Nanobody designs against a thioredoxin family protein from Metamycoplasmataceae

A glutamate near the end of a helix marked this site on a thioredoxin family protein from Metamycoplasmataceae. Two phenylalanines lay close by, followed by a lysine-bearing loop and a stretch of β-strand. Structures and shifts in binding were all computed, and none was checked by experiment.

Target: MKKQMFEINSFNELENIIKSNKGILLIDFTSPACGPCLMLTPVLEKLVDENICSVASINILENRELAREFKISVTPTIAIAKDNKIIESFLGYQPFESWVEIIEKINASHNK

Starting nanobody: QVQLVESGGGLVQAGGSLRLSCAASGLTLSLFVVGWFRQAPGKEREFVAAITSGGSTKYADSVKGRFTISRDNSKNTQYLQMNSLKPEDTAVYYCAAAYLPGGYGPDRFSYWGQGTQVTVSS

In silico complex, binder last:
Amino acid sequence: MKKQMFEINSFNELENIIKSNKGILLIDFTSPACGPCLMLTPVLEKLVDENICSVASINILENRELAREFKISVTPTIAIAKDNKIIESFLGYQPFESWVEIIEKINASHNK
Amino acid sequence: QVQLVESGGGLVQAGGSLRLSCAASGLTLSLFVVGWFRQAPGKEREFVAAITSGGSTKYADSVKGRFTISRDNSKNTQYLQMNSLKPEDTAVYYCAAAYLPGGYGPDRFSYWGQGTQVTVSS
């Protein structure tokens, strides 16, 4: 199945994507006013383009209630969802190779 | 409406045991990081224990080996088994839930119970 980049603007949209996504979904709590977020965008796009995972993007400046609900204090914050659950989260920028390693470890340990 | 309701607190002699419960409504605990914090008079709220949606556990050093966090998903309830209690364990114990794993400061938790008093006498 082709991996996609989603823009999320409500809790209901986020919940639906988590439930319907097959495989790993990265949830990117991001801001256009955040330098490391801008550096991360092309990394996430590459993950999608190489069919490694889907990404759900949440602009916290446009979705303040979501940011408050999830207690987002640092951008970027990346949560990883699999099997209808959020299973890990990470703060700050990481390069493409780091995400590949993280995703490979998750896939190996969960053995769907 | 999300509610977390603690029970099981009380007075116990040092060396004794208590089991705290936290029942949830309005959310499915198995999808969250669930945890316990405590606050003694005149002190800041401190982390005690947490269990992630994946089942990983974390304990404060002061309670390791004595306290056990667990979850019963069929009852939407989490528990803190407290053994070998000491007077310094005296505090109000709070149940809490967070969406995201990682970091166990109180600022990371979105939902809180009202607290249950635990008093350990010498």

Numbering is sequential along each chain, with no antibody scheme applied. Initially, the binder's CDR3 residues Y99, S110 and Y111 hydrogen-bonded to target E69, while its L100 and P101 lay against target F70 and the I86–S89 strand. Each design was built from the incumbent, the best so far, and compared with it. All changes were in the binder.

The design with S53A and Y99H was predicted to bind more tightly and became the incumbent. In CDR2, position 53 traded a hydrogen bond to the backbone of target I86 for contact with target K85. H99 kept the tyrosine's hydrogen bond to target E69 and its contact with F70, but no longer reached F11. Either change could have supplied the gain.

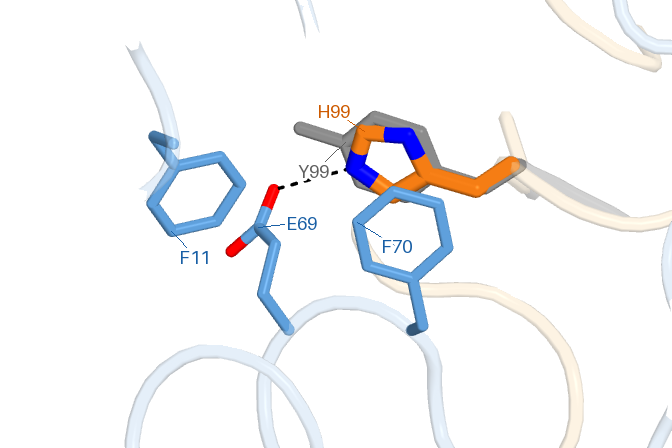
Y99H beside target F11, E69 and F70, with the old side chain gray, the new one orange and target residues blue. The close-ups each come from a single predicted structure, whose polar contacts are dashed; some don't hold up in repeat predictions, and the text doesn't count them.

With Y111D, predicted binding was far weaker. The tyrosine had rested against target E69 and hydrogen-bonded to it, whereas the variant could not be placed reliably. Losing the ring and setting one carboxylate beside another probably both hurt.

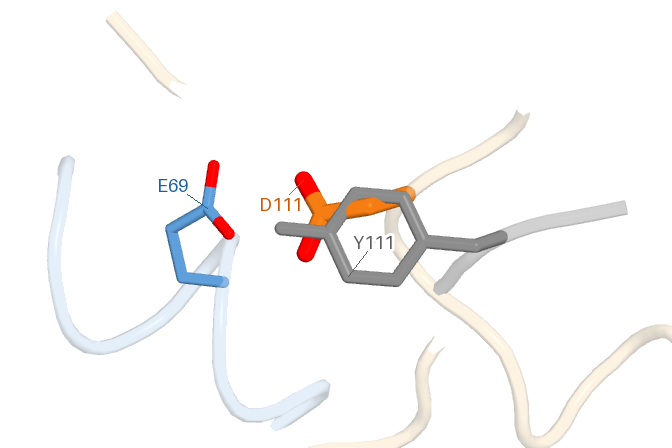
Y111D with target E69.

G54S and G102D together gave tighter predicted binding, and both were carried forward. S54 settled against target I87, which glycine had only grazed. D102 took over from binder P101 in making a backbone hydrogen bond to target S89, and binder R108 now lay along target K71 and bonded to its backbone. The gain may have come from CDR3 reseating, but neither change was tested alone.

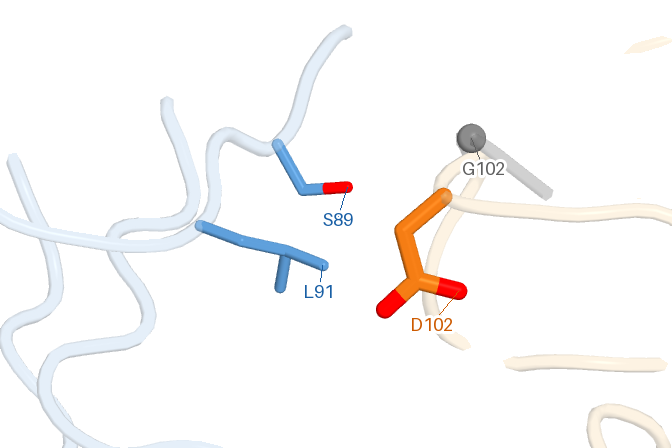
G102D with target S89 and L91.

L31F with Y111F left predicted binding about the same, so the incumbent stayed. Position 31, in CDR1, brushed target N84 and K85 with either side chain. F111 lost the hydrogen bond to target E69 but still leaned on it, suggesting that the ring mattered more than the hydroxyl.

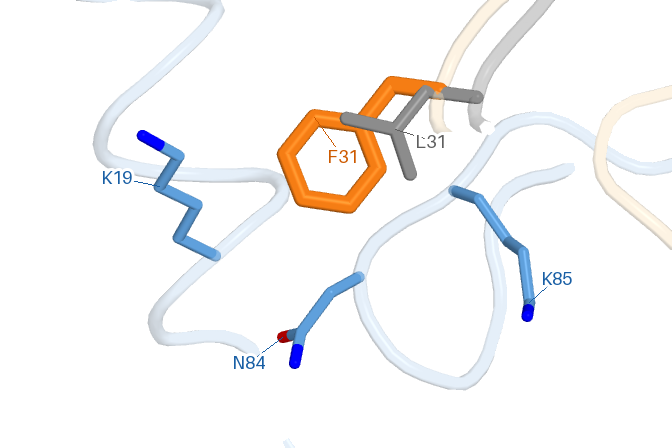
L31F with target K19, N84 and K85.

Pairing L31F with R108E produced a design predicted to bind far more weakly, with no dependable placement on the target. Since L31F had seemed harmless before, suspicion fell on R108E. Glutamate might appear to suit target K71, but the arginine had bonded to that lysine's backbone, where glutamate has no hydrogen to donate.

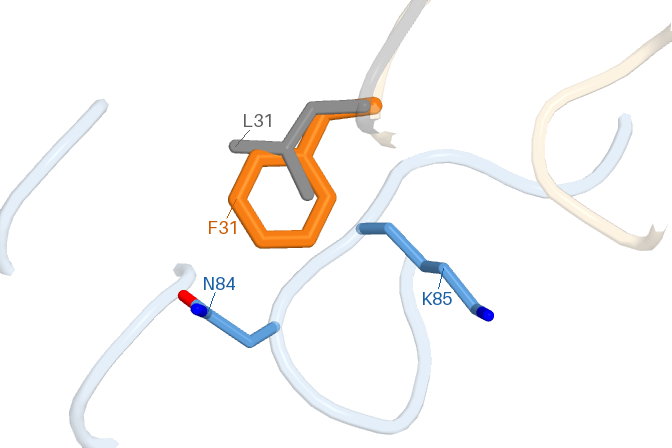
L31F, laid onto the incumbent's pose, with target N84 and K85.

S110T was predicted to tighten binding and joined the incumbent. Threonine kept the serine's hydrogen bond to the backbone of target E69, and binder H99 gained contact with target F11. The branched side chain may have steadied the loop while preserving the hydroxyl.

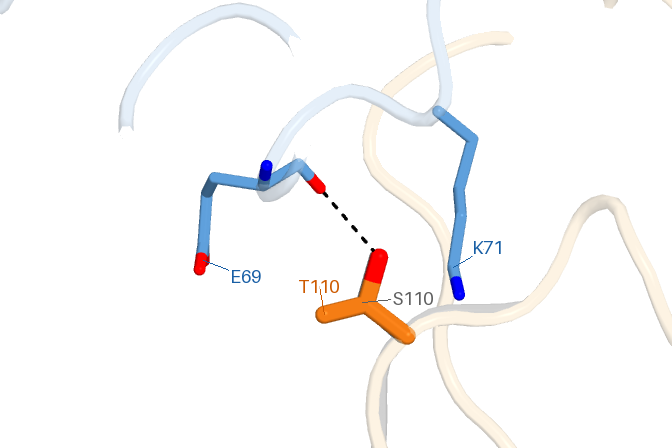
S110T with target E69 and K71.

The combination of R108Y and T110N was predicted to bind much more weakly. Y108 only skimmed target K71, losing the arginine's backbone hydrogen bond. N110 still bonded to the backbone of target E69 and added contact with K71.

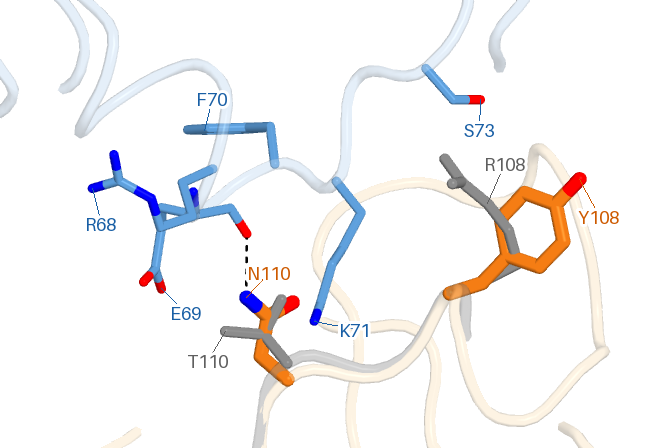
T110N and R108Y with target R68, E69, F70, K71 and S73.

T110N alone also weakened predicted binding, though less severely. The asparagine again kept the bond to target E69 and touched K71, so the contacts did not explain the loss. The milder outcome implied that R108Y had added a cost of its own.

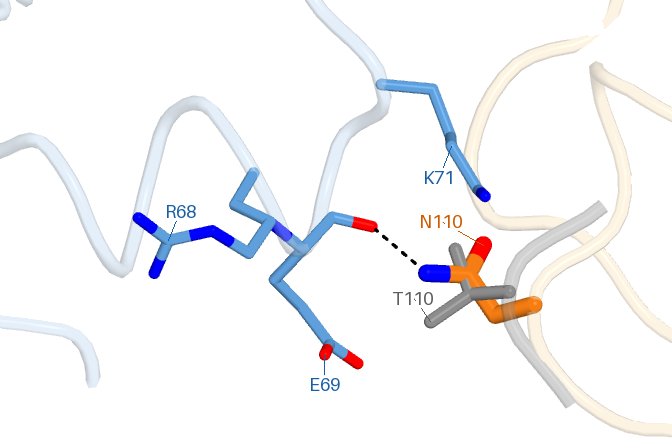
T110N with target R68, E69 and K71.

For P101Y, the prediction was much weaker binding. Proline had sat against target E88, and tyrosine instead made a backbone hydrogen bond to S89. Binder S54 lost contact with target I87, as did binder H99 with target F11. Replacing a compact, rigid residue with a bulky one probably shifted the loop.

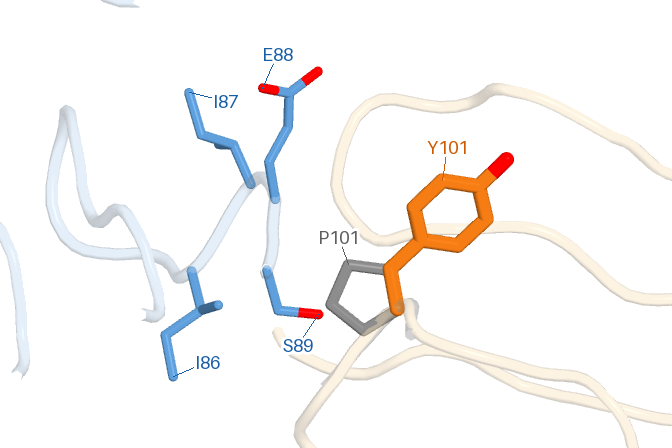
P101Y with target I86, I87, E88 and S89.

S30T and F109Y made little difference to predicted binding and were not kept. Before and after, position 30 only grazed target K85 and position 109 only grazed target K71, consistent with conservative changes at the rim.

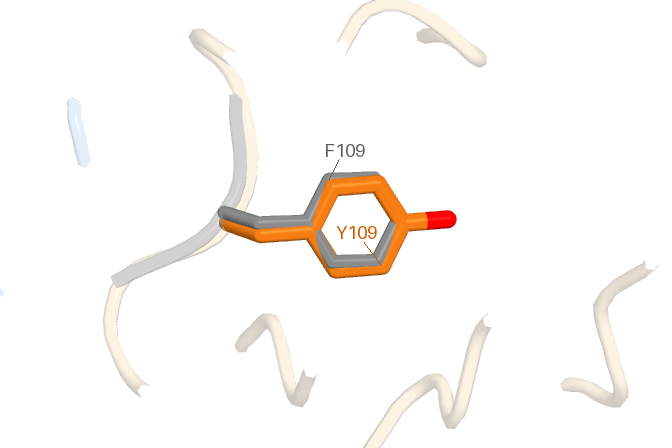
F109Y, with no target residue close enough to be drawn.

A design carrying P101Y and D102Q was predicted to bind far more weakly. Y101 again bonded to target S89, while Q102 left that residue for the backbone of target F70 and K71. Binder H99 lost target F11. P101Y had been costly alone, so glutamine's own effect was unclear.

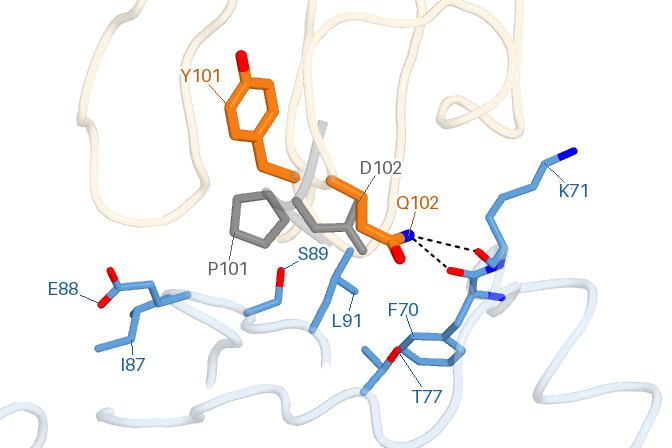
D102Q and P101Y with target F70, K71, T77, I87, E88, S89 and L91.

Predicted binding fell sharply with S54G and T110H. Glycine gave up most of the contact with target I87. H110 lay against target E69 and K71 but lacked threonine's backbone hydrogen bond. Either loss could have contributed.

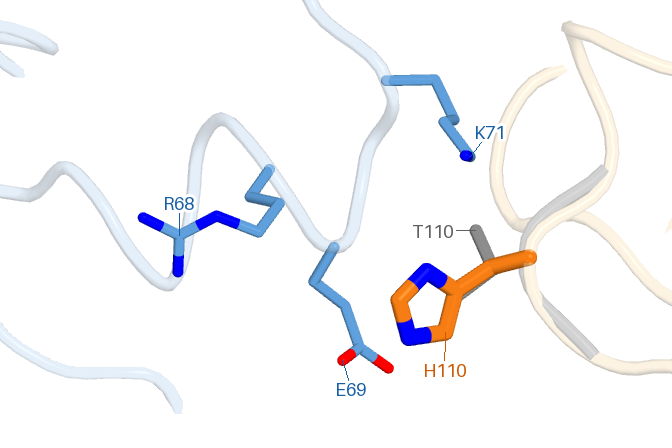
T110H with target R68, E69 and K71.

F109S was predicted to bind much more weakly, and its position on the target was uncertain. The phenylalanine had hardly met target K71, so lost contact was an unlikely cause. Given that tyrosine was tolerated, the ring may have supported CDR3 from within the nanobody.

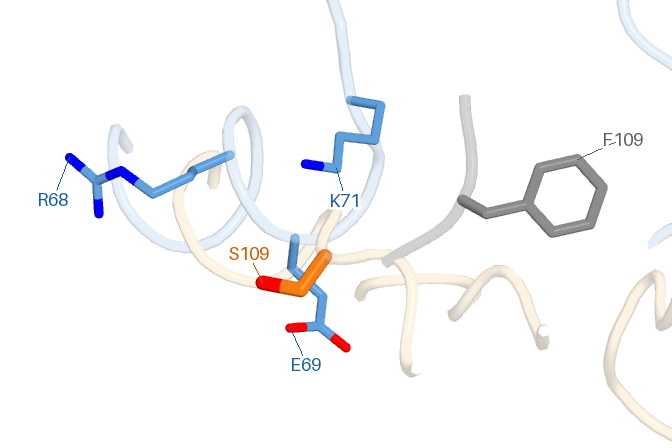
F109S, laid onto the incumbent's pose, with target R68, E69 and K71.

Y111K led to weaker predicted binding. Lysine replaced the hydrogen bond to target E69 with a salt bridge, but binder T110 swapped its bond to E69 for contact with target K71, and binder H99 lost target F11. Complementary charge apparently could not make up for the missing ring.

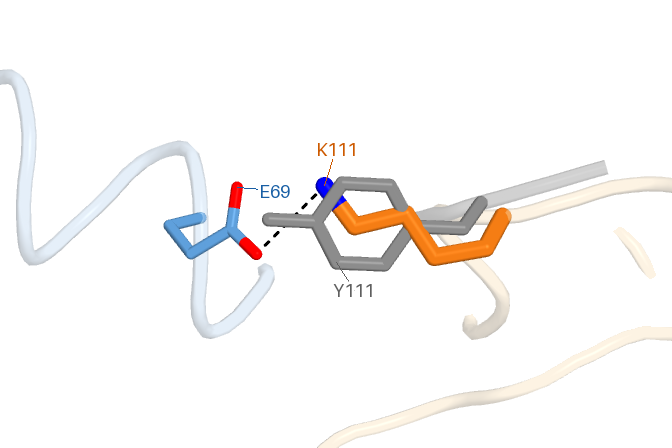
Y111K with target E69.

With S54D and R108Y, the nanobody was predicted to bind more weakly. D54 drew back from target I87, only brushing it and the target's H110. Y108 again lacked the hold on target K71. An acid beside isoleucine is a poor match, but its share of the loss was unknown.

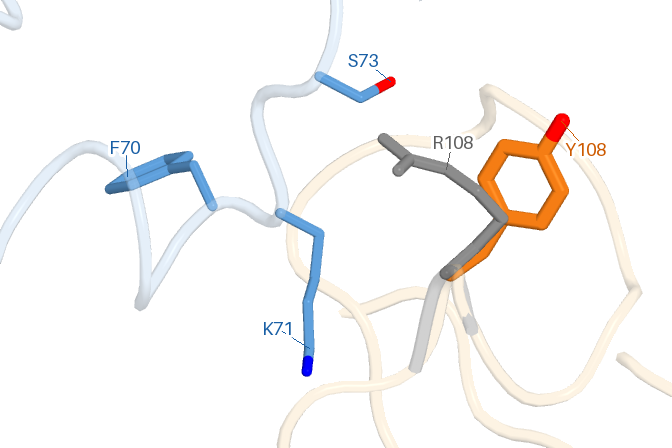
R108Y with target F70, K71 and S73.

D107L plus F109A brought a large drop in predicted binding. Both original residues had only skirted target K71; A109 still did, while L107 made no consistent target contact. Binder P101 regained its backbone bond to target S89. Loss of the ring at 109 was a plausible cause, though D107L could not be cleared.

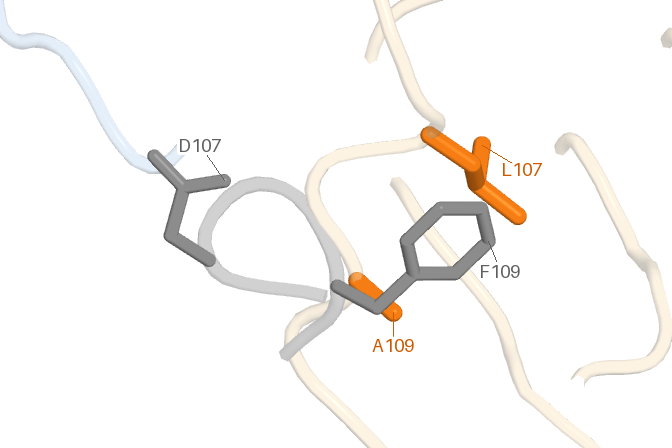
F109A and D107L, with no target residue close enough to be drawn.

S54I with F109Q was predicted to bind far more weakly and yielded no trustworthy arrangement of the complex. Isoleucine might have suited target I87, where serine had rested, but any benefit could have been masked by again removing the ring at 109.

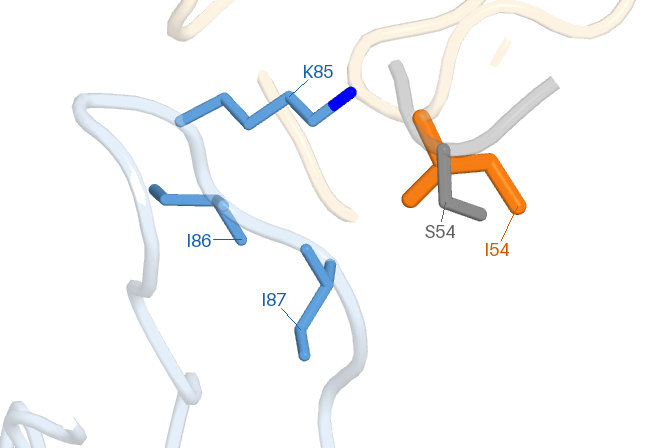
S54I with target K85, I86 and I87.

A53M left predicted binding essentially unchanged and was not adopted. Where alanine had touched target K85, methionine made a backbone hydrogen bond to it and reached I86. Binder S54 lost target I87, perhaps offsetting those gains.

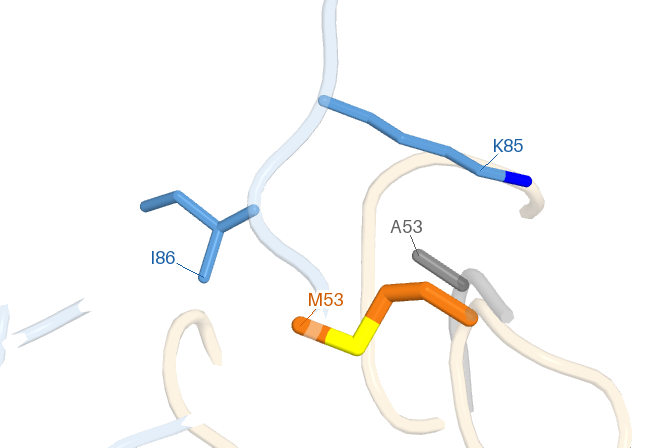
A53M with target K85 and I86.

The best design overall carried S53A, G54S, Y99H, G102D and S110T. It was predicted to bind far more tightly than the starting nanobody, and its interface was modelled with confidence.

Final nanobody: QVQLVESGGGLVQAGGSLRLSCAASGLTLSLFVVGWFRQAPGKEREFVAAITASGSTKYADSVKGRFTISRDNSKNTQYLQMNSLKPEDTAVYYCAAAHLPDGYGPDRFTYWGQGTQVTVSS

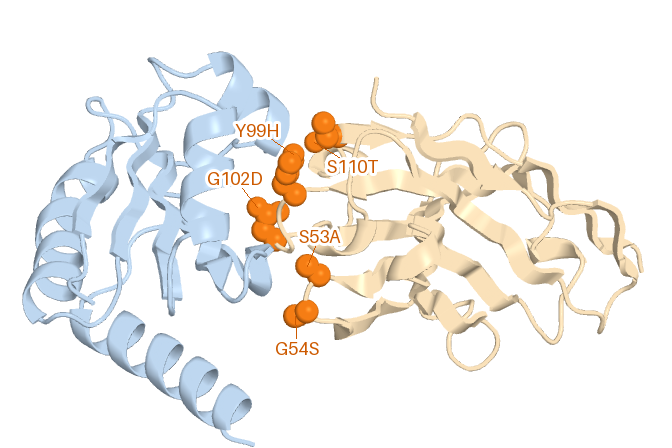
The final complex, with the target pale blue, the binder pale orange and side chains that differ from the start as orange spheres.

The predictions favored a CDR3 gathered around target E69 and its neighbors. At binder position 99, histidine bonded to E69 and lay against target F11 and F70, while the unvaried L100 covered F70 and I86. Position 110 did best with threonine, a small hydroxyl donor to the E69 backbone, ahead of serine or asparagine. Position 111 favored an aromatic ring over either charge. Arginine was preferred at 108, where it reached the backbone of target K71.

Along the target strand, the predictions favored proline at 101 against E88, with binder D102 bonding through its backbone to S89. Binder A53 and S54 met target K85 and I87, although the gains at 53, 54, 99 and 102 came only in pairs. Positions 30, 31 and 53 tolerated the larger residues tried.

The computed results argued against removing the ring at 109 despite its slight target contact, putting tyrosine at 101 or 108, enlarging 110 beyond threonine, or placing an acid at 111 and probably 108. Charge matching and added contacts did not reliably improve predicted binding, and preserving the shape of CDR3 appeared to matter more.